Scientist: How does the starting design, a 64-residue minibinder, sit on its target, a cupin from Brachybacterium?

Target: MVALTNVITLAIDRAREAADGHYTRHLVRTGPLQQTVIALREGVRLAEHESEVPATIYILYGAIRVDSAEPFVLESGYLHEMPAQRRSVEAISDTVLLLTAVPGPDSVEGEDSVHVLPPL

Starting design: MSLSELISRVNYFDVILMAGIFADMRRKGGIEGLSDEQLDNLEWLTRRYPRLAREKMREYRRAA

This is the structural model for those sequences.
Amino acid sequence: MVALTNVITLAIDRAREAADGHYTRHLVRTGPLQQTVIALREGVRLAEHESEVPATIYILYGAIRVDSAEPFVLESGYLHEMPAQRRSVEAISDTVLLLTAVPGPDSVEGEDSVHVLPPL
Amino acid sequence: MSLSELISRVNYFDVILMAGIFADMRRKGGIEGLSDEQLDNLEWLTRRYPRLAREKMREYRRAA
């Protein structure tokens, strides 16, 4: 998987440079299905939240710990359904994952798009 | 719809990505401080999540 291999190296480097230790790169984003590469620097923690979005996580490199009612570790080579219940995530090491998701719309069609970009 | 409900219905990592772009805008004195990649992401994010982007813009303007 040559393209993903190249993305992993770049994504880790970008996460290490970022102030918040995160890097996100969309691979597929033009339709309802999204596939996104996410890199997290070791020790980075994602805030606790609930999600209605159908999604899976596949660990390409490293490992995360998912803190929920039953905490677990997800390592490289493993795919898991994203829990819908309240949970938080911590990168146990420098981590790159592939998120596959089908998020819903965040607005009624056409209503809000004219006002979203900031003026200079 | 509350901000919490809005966030639960969209890709959470896109919420984080958008928040990071706005934080960089504040830190670097506006949109001129963003990289080409950040500008492309911001354009896509605002089209894909117009309500979330509106809320983030309101927050950004209030802090200025």

Colleague: These structures and outcomes are model predictions, and experiments might disagree. The binder's second helix lies against the target's strands, with binder F13 among target I38, L46 and L99. From the third helix, E37 pairs with target R14 and W44 rests on target H26 and R29.

Scientist: Does the binder variant with I16→N, L17→E and L45→F enhance binding?

Colleague: No, predicted binding falls sharply. Second-helix I16 and L17 originally lean on target H22 and T24, while third-helix L45 has no lasting partner. The variant cannot be placed reliably, so no single mutation can be blamed.

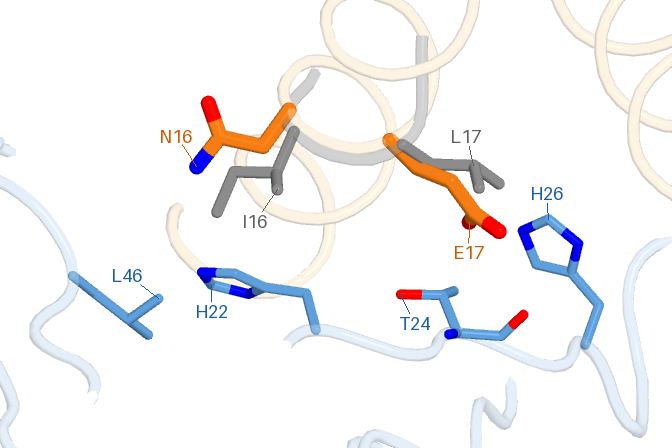
I16→N and L17→E overlaid on the earlier pose near target H22, T24, H26 and L46, with old side chains gray, new ones orange and target residues blue. The close-ups each come from a single predicted structure, whose polar contacts are dashed; the description keeps to bonds found in a majority of the models.

Scientist: Would L6→Y, F13→Q and R54→L outcompete the starting design?

Colleague: No, that variant is expected to lose. Binder Q13 hydrogen-bonds to target H22 and keeps I38, but gives up L46 and L99, probably a poor trade in a greasy pocket. First-helix Y6 only grazes target D106, where L6 rested, and fourth-helix position 54 stays out of contact.

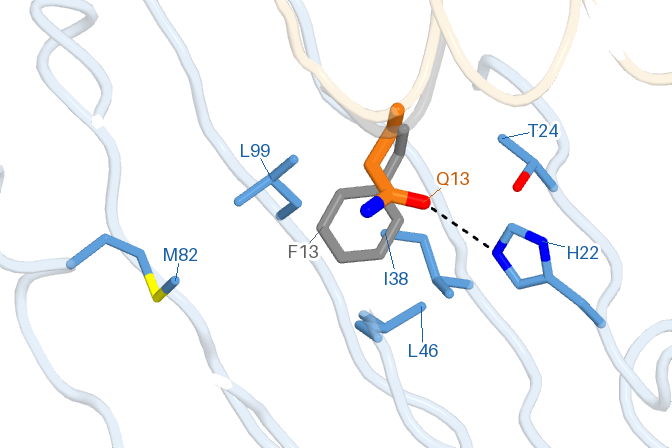
F13→Q among target H22, I38, L46 and L99.

Scientist: I need something at least as good as the start. Does I7→E, L17→E and I31→L clear that bar?

Colleague: Yes, it is predicted to surpass it, and becomes the current lead. Binder E17 keeps leucine's contact with target T24, reaches H22 and hydrogen-bonds to H26, plausibly suiting that polar patch. First-helix E7 now brushes target H49 and E50, and loop residue 31 stays on target L120. The pose also shifts, adding a backbone bond from binder V10 to target S51, so the credit is shared.

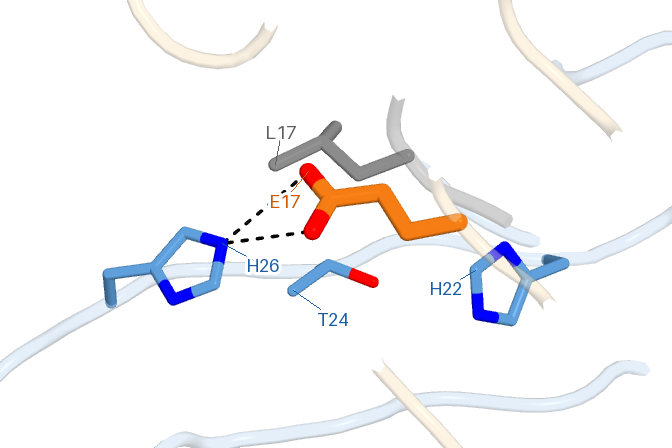
L17→E beside target H22, T24 and H26.

Scientist: After I16→N and K56→Y, how well does it bind?

Colleague: Probably better, by the predictions, and both mutations carry forward. Binder I16 lay against target H22, L46 and A47; asparagine's amide instead hydrogen-bonds to the A47 backbone. Binder Y12 gains target S88, and F13 gains target I57. Fourth-helix position 56 makes no lasting contact either way, though it may still contribute.

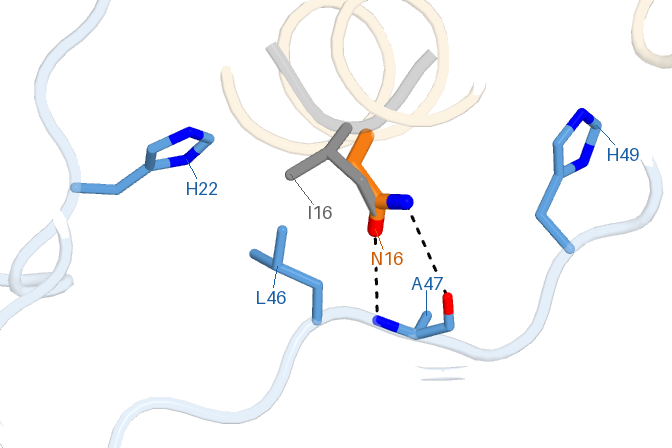
I16→N near target H22, L46, A47 and H49.

Scientist: Can you tell me whether N11→S with D40→E improves or worsens binding?

Colleague: It worsens predicted binding. Binder N11, in the loop before the second helix, hydrogen-bonds to target Q34 and nestles against V53 and L99. Serine seems too short, losing the bond and only skimming that surface. Third-helix E40 gains a salt bridge to target R29, apparently without compensating.

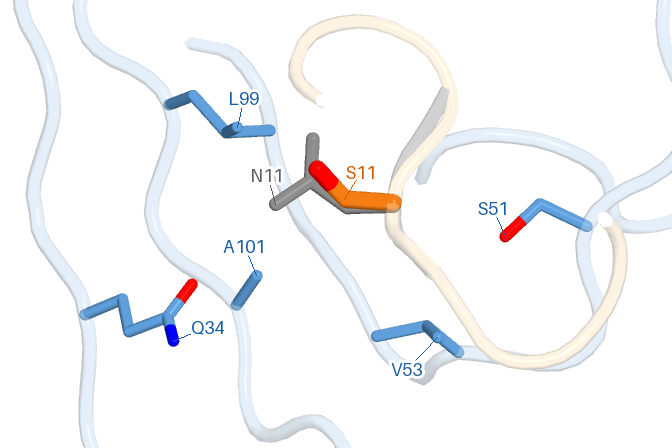
N11→S near target Q34, V53, L99 and A101.

Scientist: Do W44→D and R51→W enhance binding?

Colleague: No, modelled binding drops steeply. Binder W44 spreads its broad ring over target H26 and R29, whereas aspartate hardly reaches H26. Fourth-helix R51 only grazed target D106, and tryptophan finds no partner. Binder E17 also loses its bond to target H26. Losing the ring is the likelier cause.

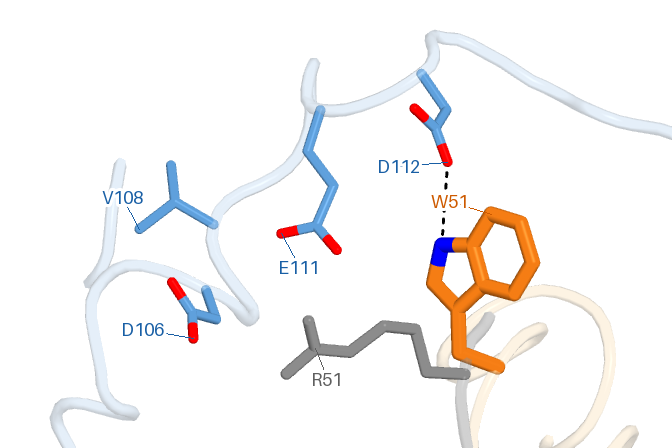
R51→W near target D106, E111 and D112.

Scientist: Would E43→P with L45→V outcompete the current lead?

Colleague: No, it is predicted to lose badly. Binder position 43 loses target H115, while 45 still just brushes target H26. Proline lacks the backbone NH a helix needs, and valine also favors helices less than leucine, so the third helix may suffer.

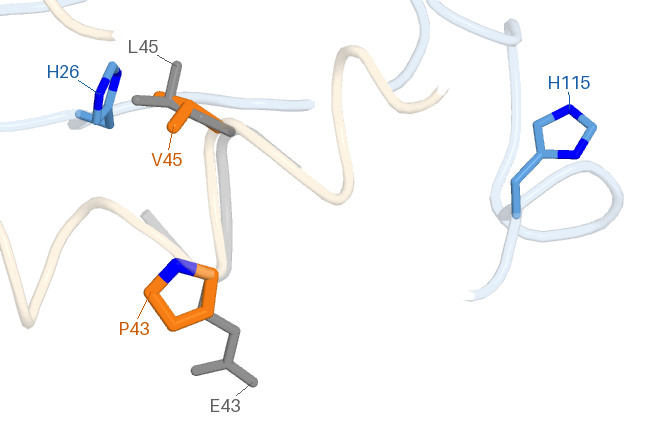
E43→P and L45→V near target H26 and H115.

Scientist: Does Y12→F, E17→I and N41→D at least match the current lead?

Colleague: No, it falls short in the predictions. Second-helix Y12 hydrogen-bonds to the backbone of target L46, A47 and V89. Phenylalanine keeps much of the packing but, lacking a hydroxyl, loses those bonds. Binder I17 touches target H22 and T24 but cannot bond to H26. Third-helix D41 still bonds to target T24 but leaves H26. The lost polar anchors probably matter.

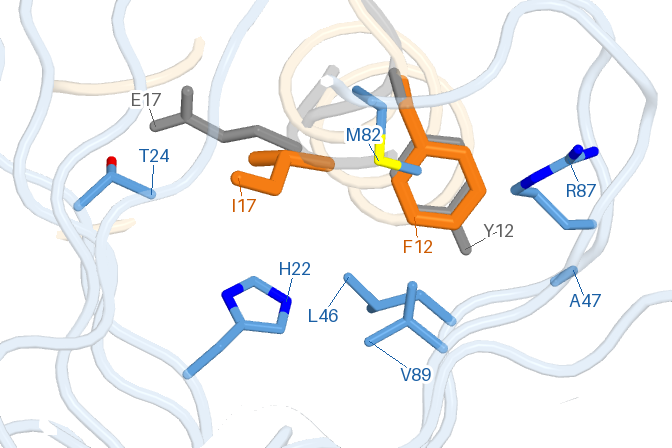
Y12→F and E17→I with target H22, T24, L46, A47 and V89.

Scientist: How well does it bind after G30→S and L31→K?

Colleague: Less well, the predictions suggest. In this binder loop, position 30 has no partner either way, and lysine skims target P119 and L120, much as leucine skimmed L120. These contacts explain little, though the turn may need glycine's flexibility.

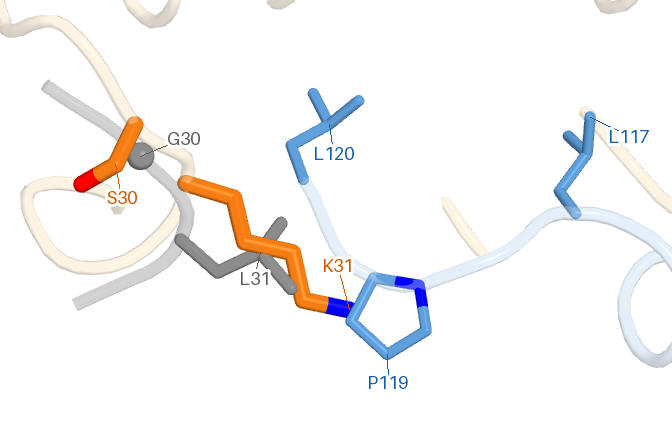
G30→S and L31→K near target L117, P119 and L120.

Scientist: Does N11→W with M25→I improve or worsen binding?

Colleague: It greatly worsens predicted binding, leaving no trustworthy pose. Second-helix M25 had no regular target contact. Binder N11 fits between target Q34, V53 and L99, where tryptophan may be too large, just as serine seemed too small.

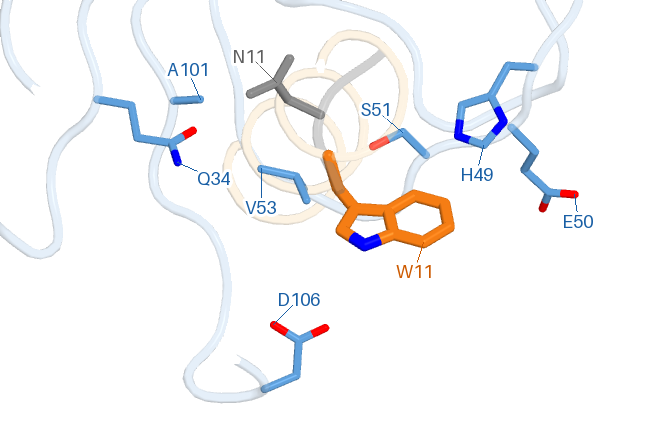
N11→W overlaid on the earlier pose near target Q34, S51, V53 and A101.

Scientist: Do E17→A, G29→V and N41→D enhance binding?

Colleague: No, computed binding is far weaker. Binder A17 reaches neither target T24 nor H26, and D41 trades asparagine's bond to the T24 backbone for a glancing touch. Both holds on that strand go together. Loop position 29 remains out of contact, though valine could strain the binder's turn.

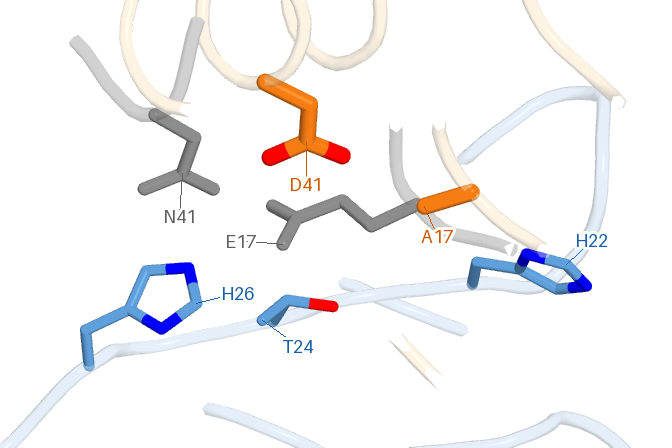
E17→A and N41→D beside target H22, T24 and H26.

Scientist: Would V10→L, F13→W and N16→M outcompete the current lead?

Colleague: No, it is expected to lose heavily, and has no dependable placement. In the lead, loop residue V10 bonds through its backbone to target S51, F13 sits among target I38, L46, I57, M82, L97 and L99, and N16 bonds to target A47. Tryptophan may overfill that pocket, and methionine cannot replace the amide.

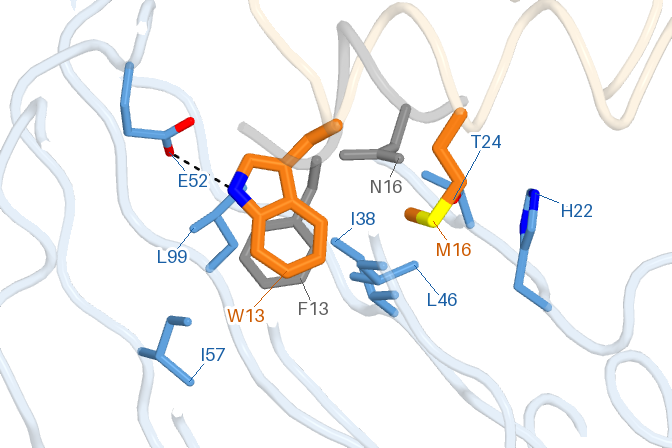
F13→W and N16→M near target I38, L46, I57 and L99.

Scientist: Is E7→L with F13→W at least as good as the current lead?

Colleague: No, it is predicted to fall far short, again without a credible pose. Binder E7 had rested on target H49 and bonded to it through the backbone. The recurring W13 strengthens the suspicion of crowding, though it is not isolated.

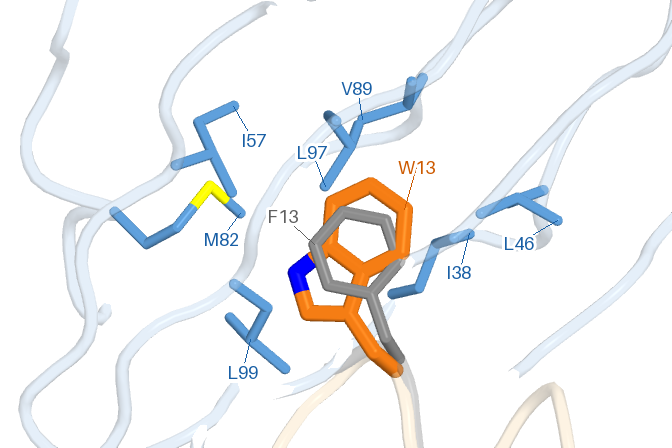
F13→W among target I38, L46, I57, M82, L97 and L99.

Scientist: After N11→V and Y12→L, how well does it bind?

Colleague: Much less well, in a different modelled pose. Binder V11 leaves target Q34, V53 and L99 for G110. L12 has no lasting contact, whereas tyrosine reached target L46, H49, M82 and R87 through V89. The original pair probably fixes the binder's orientation.

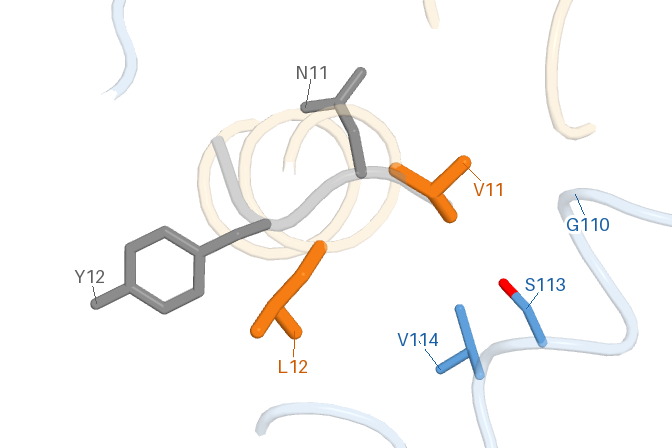
N11→V and Y12→L, with the old binder laid onto the new pose near target G110, S113 and V114.

Scientist: Can you tell me whether L31→I with L45→F improves or worsens binding?

Colleague: It improves predicted binding and becomes the current lead. The old leucines grazed target L120 and H26, and neither replacement holds a target contact, so the effect may be indirect. Elsewhere, binder E37 bonds to target Y23, binder N41 switches from target T24 to R29, and binder D24 no longer sits near the like-charged target D20.

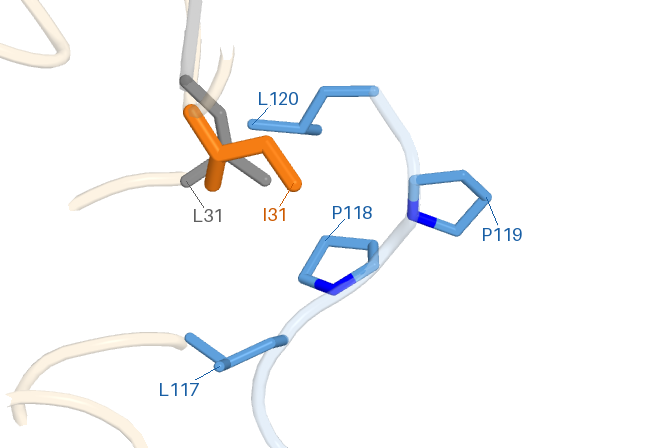
L31→I near target L117, P118, P119 and L120.

Scientist: Do F13→W and N16→Q enhance binding?

Colleague: No, predicted binding collapses, with no reliable pose. Binder N16 touches target L46 and bonds to the A47 backbone. Glutamine keeps the amide but may overshoot, although W13 in the hydrophobic pocket could explain the result alone.

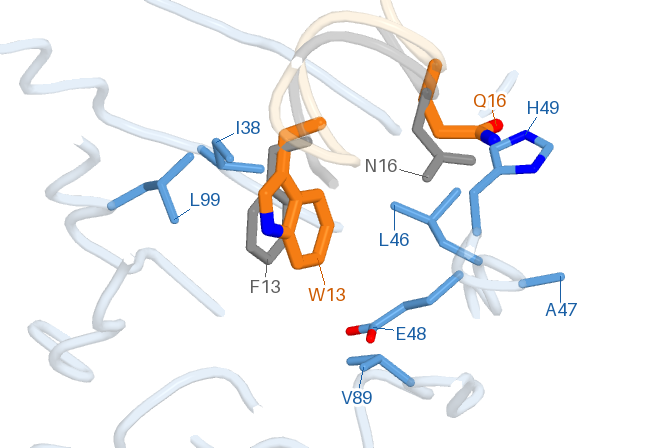
F13→W and N16→Q near target I38, L46, A47 and L99.

Scientist: Would N16→M with E17→F outcompete the current lead?

Colleague: No, it is expected to lose by a wide margin and cannot be placed with confidence. Neither side chain can reproduce the binder's hydrogen bonds to target A47 and H26, and their bulk may also crowd the second helix away.

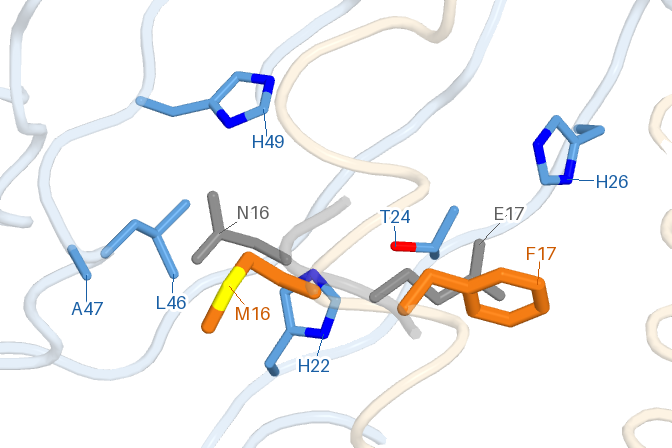
N16→M and E17→F near target T24, H26, L46 and A47.

Scientist: Does E37→L with L42→G at least equal the current lead?

Colleague: No, it falls far short in the predictions. Binder L37 still leans on target Y23 but loses glutamate's hydrogen bond to it and the salt bridge to target R14. Position 42 has no target partner, but glycine could loosen the binder's third helix.

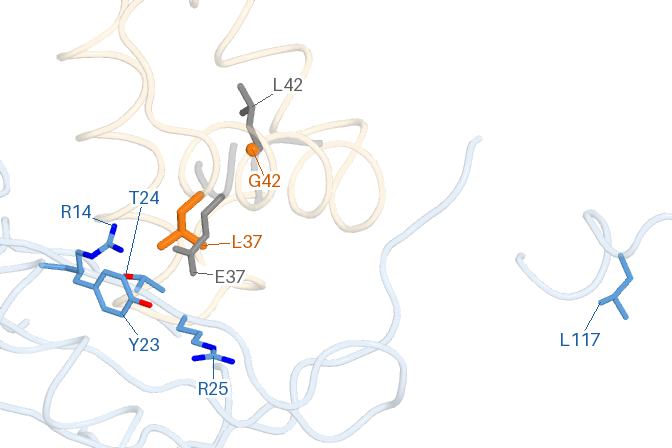
E37→L and L42→G near target R14, Y23 and T24.

Scientist: Which design is best overall?

Colleague: The lead from round 15, predicted to bind far better than the start. It carries I7→E, I16→N, L17→E, K56→Y and L45→F, with position 31 back to isoleucine. It contains all three mutations that fared so poorly in round 1, so their effect appears to depend on position 7, 56 or both.

Final design: MSLSELESRVNYFDVNEMAGIFADMRRKGGIEGLSDEQLDNLEWFTRRYPRLAREYMREYRRAA

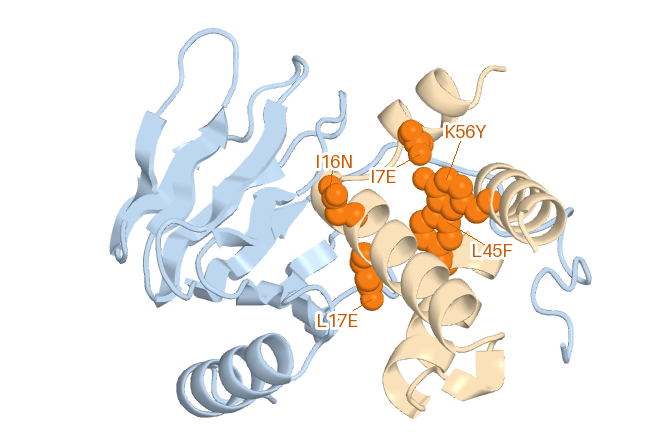
The final complex, with the target pale blue, the binder pale orange and side chains that differ from the start as orange spheres.

Scientist: So what does this target want from a binder?

Colleague: The predictions favor a hydrophobic anchor surrounded by well-placed polar groups. Binder F13 fills the pocket of target I38, L46, I57, L97 and L99, while Y12 supplies a ring and a hydroxyl for the backbone around target A47 and V89. Short amides suit binder 11 and 16, facing target Q34 and A47. Glutamates suit binder 17, at target H26, and 37, at target R14 and Y23. Binder W44 offers a broad ring to target R29.

They disfavor tryptophan at binder 11 or 13, glutamine at 13, removing those hydrogen-bonding groups, proline or glycine in the third helix, and replacing the loop glycines. Because mutations always came in groups, each preference remains an inference.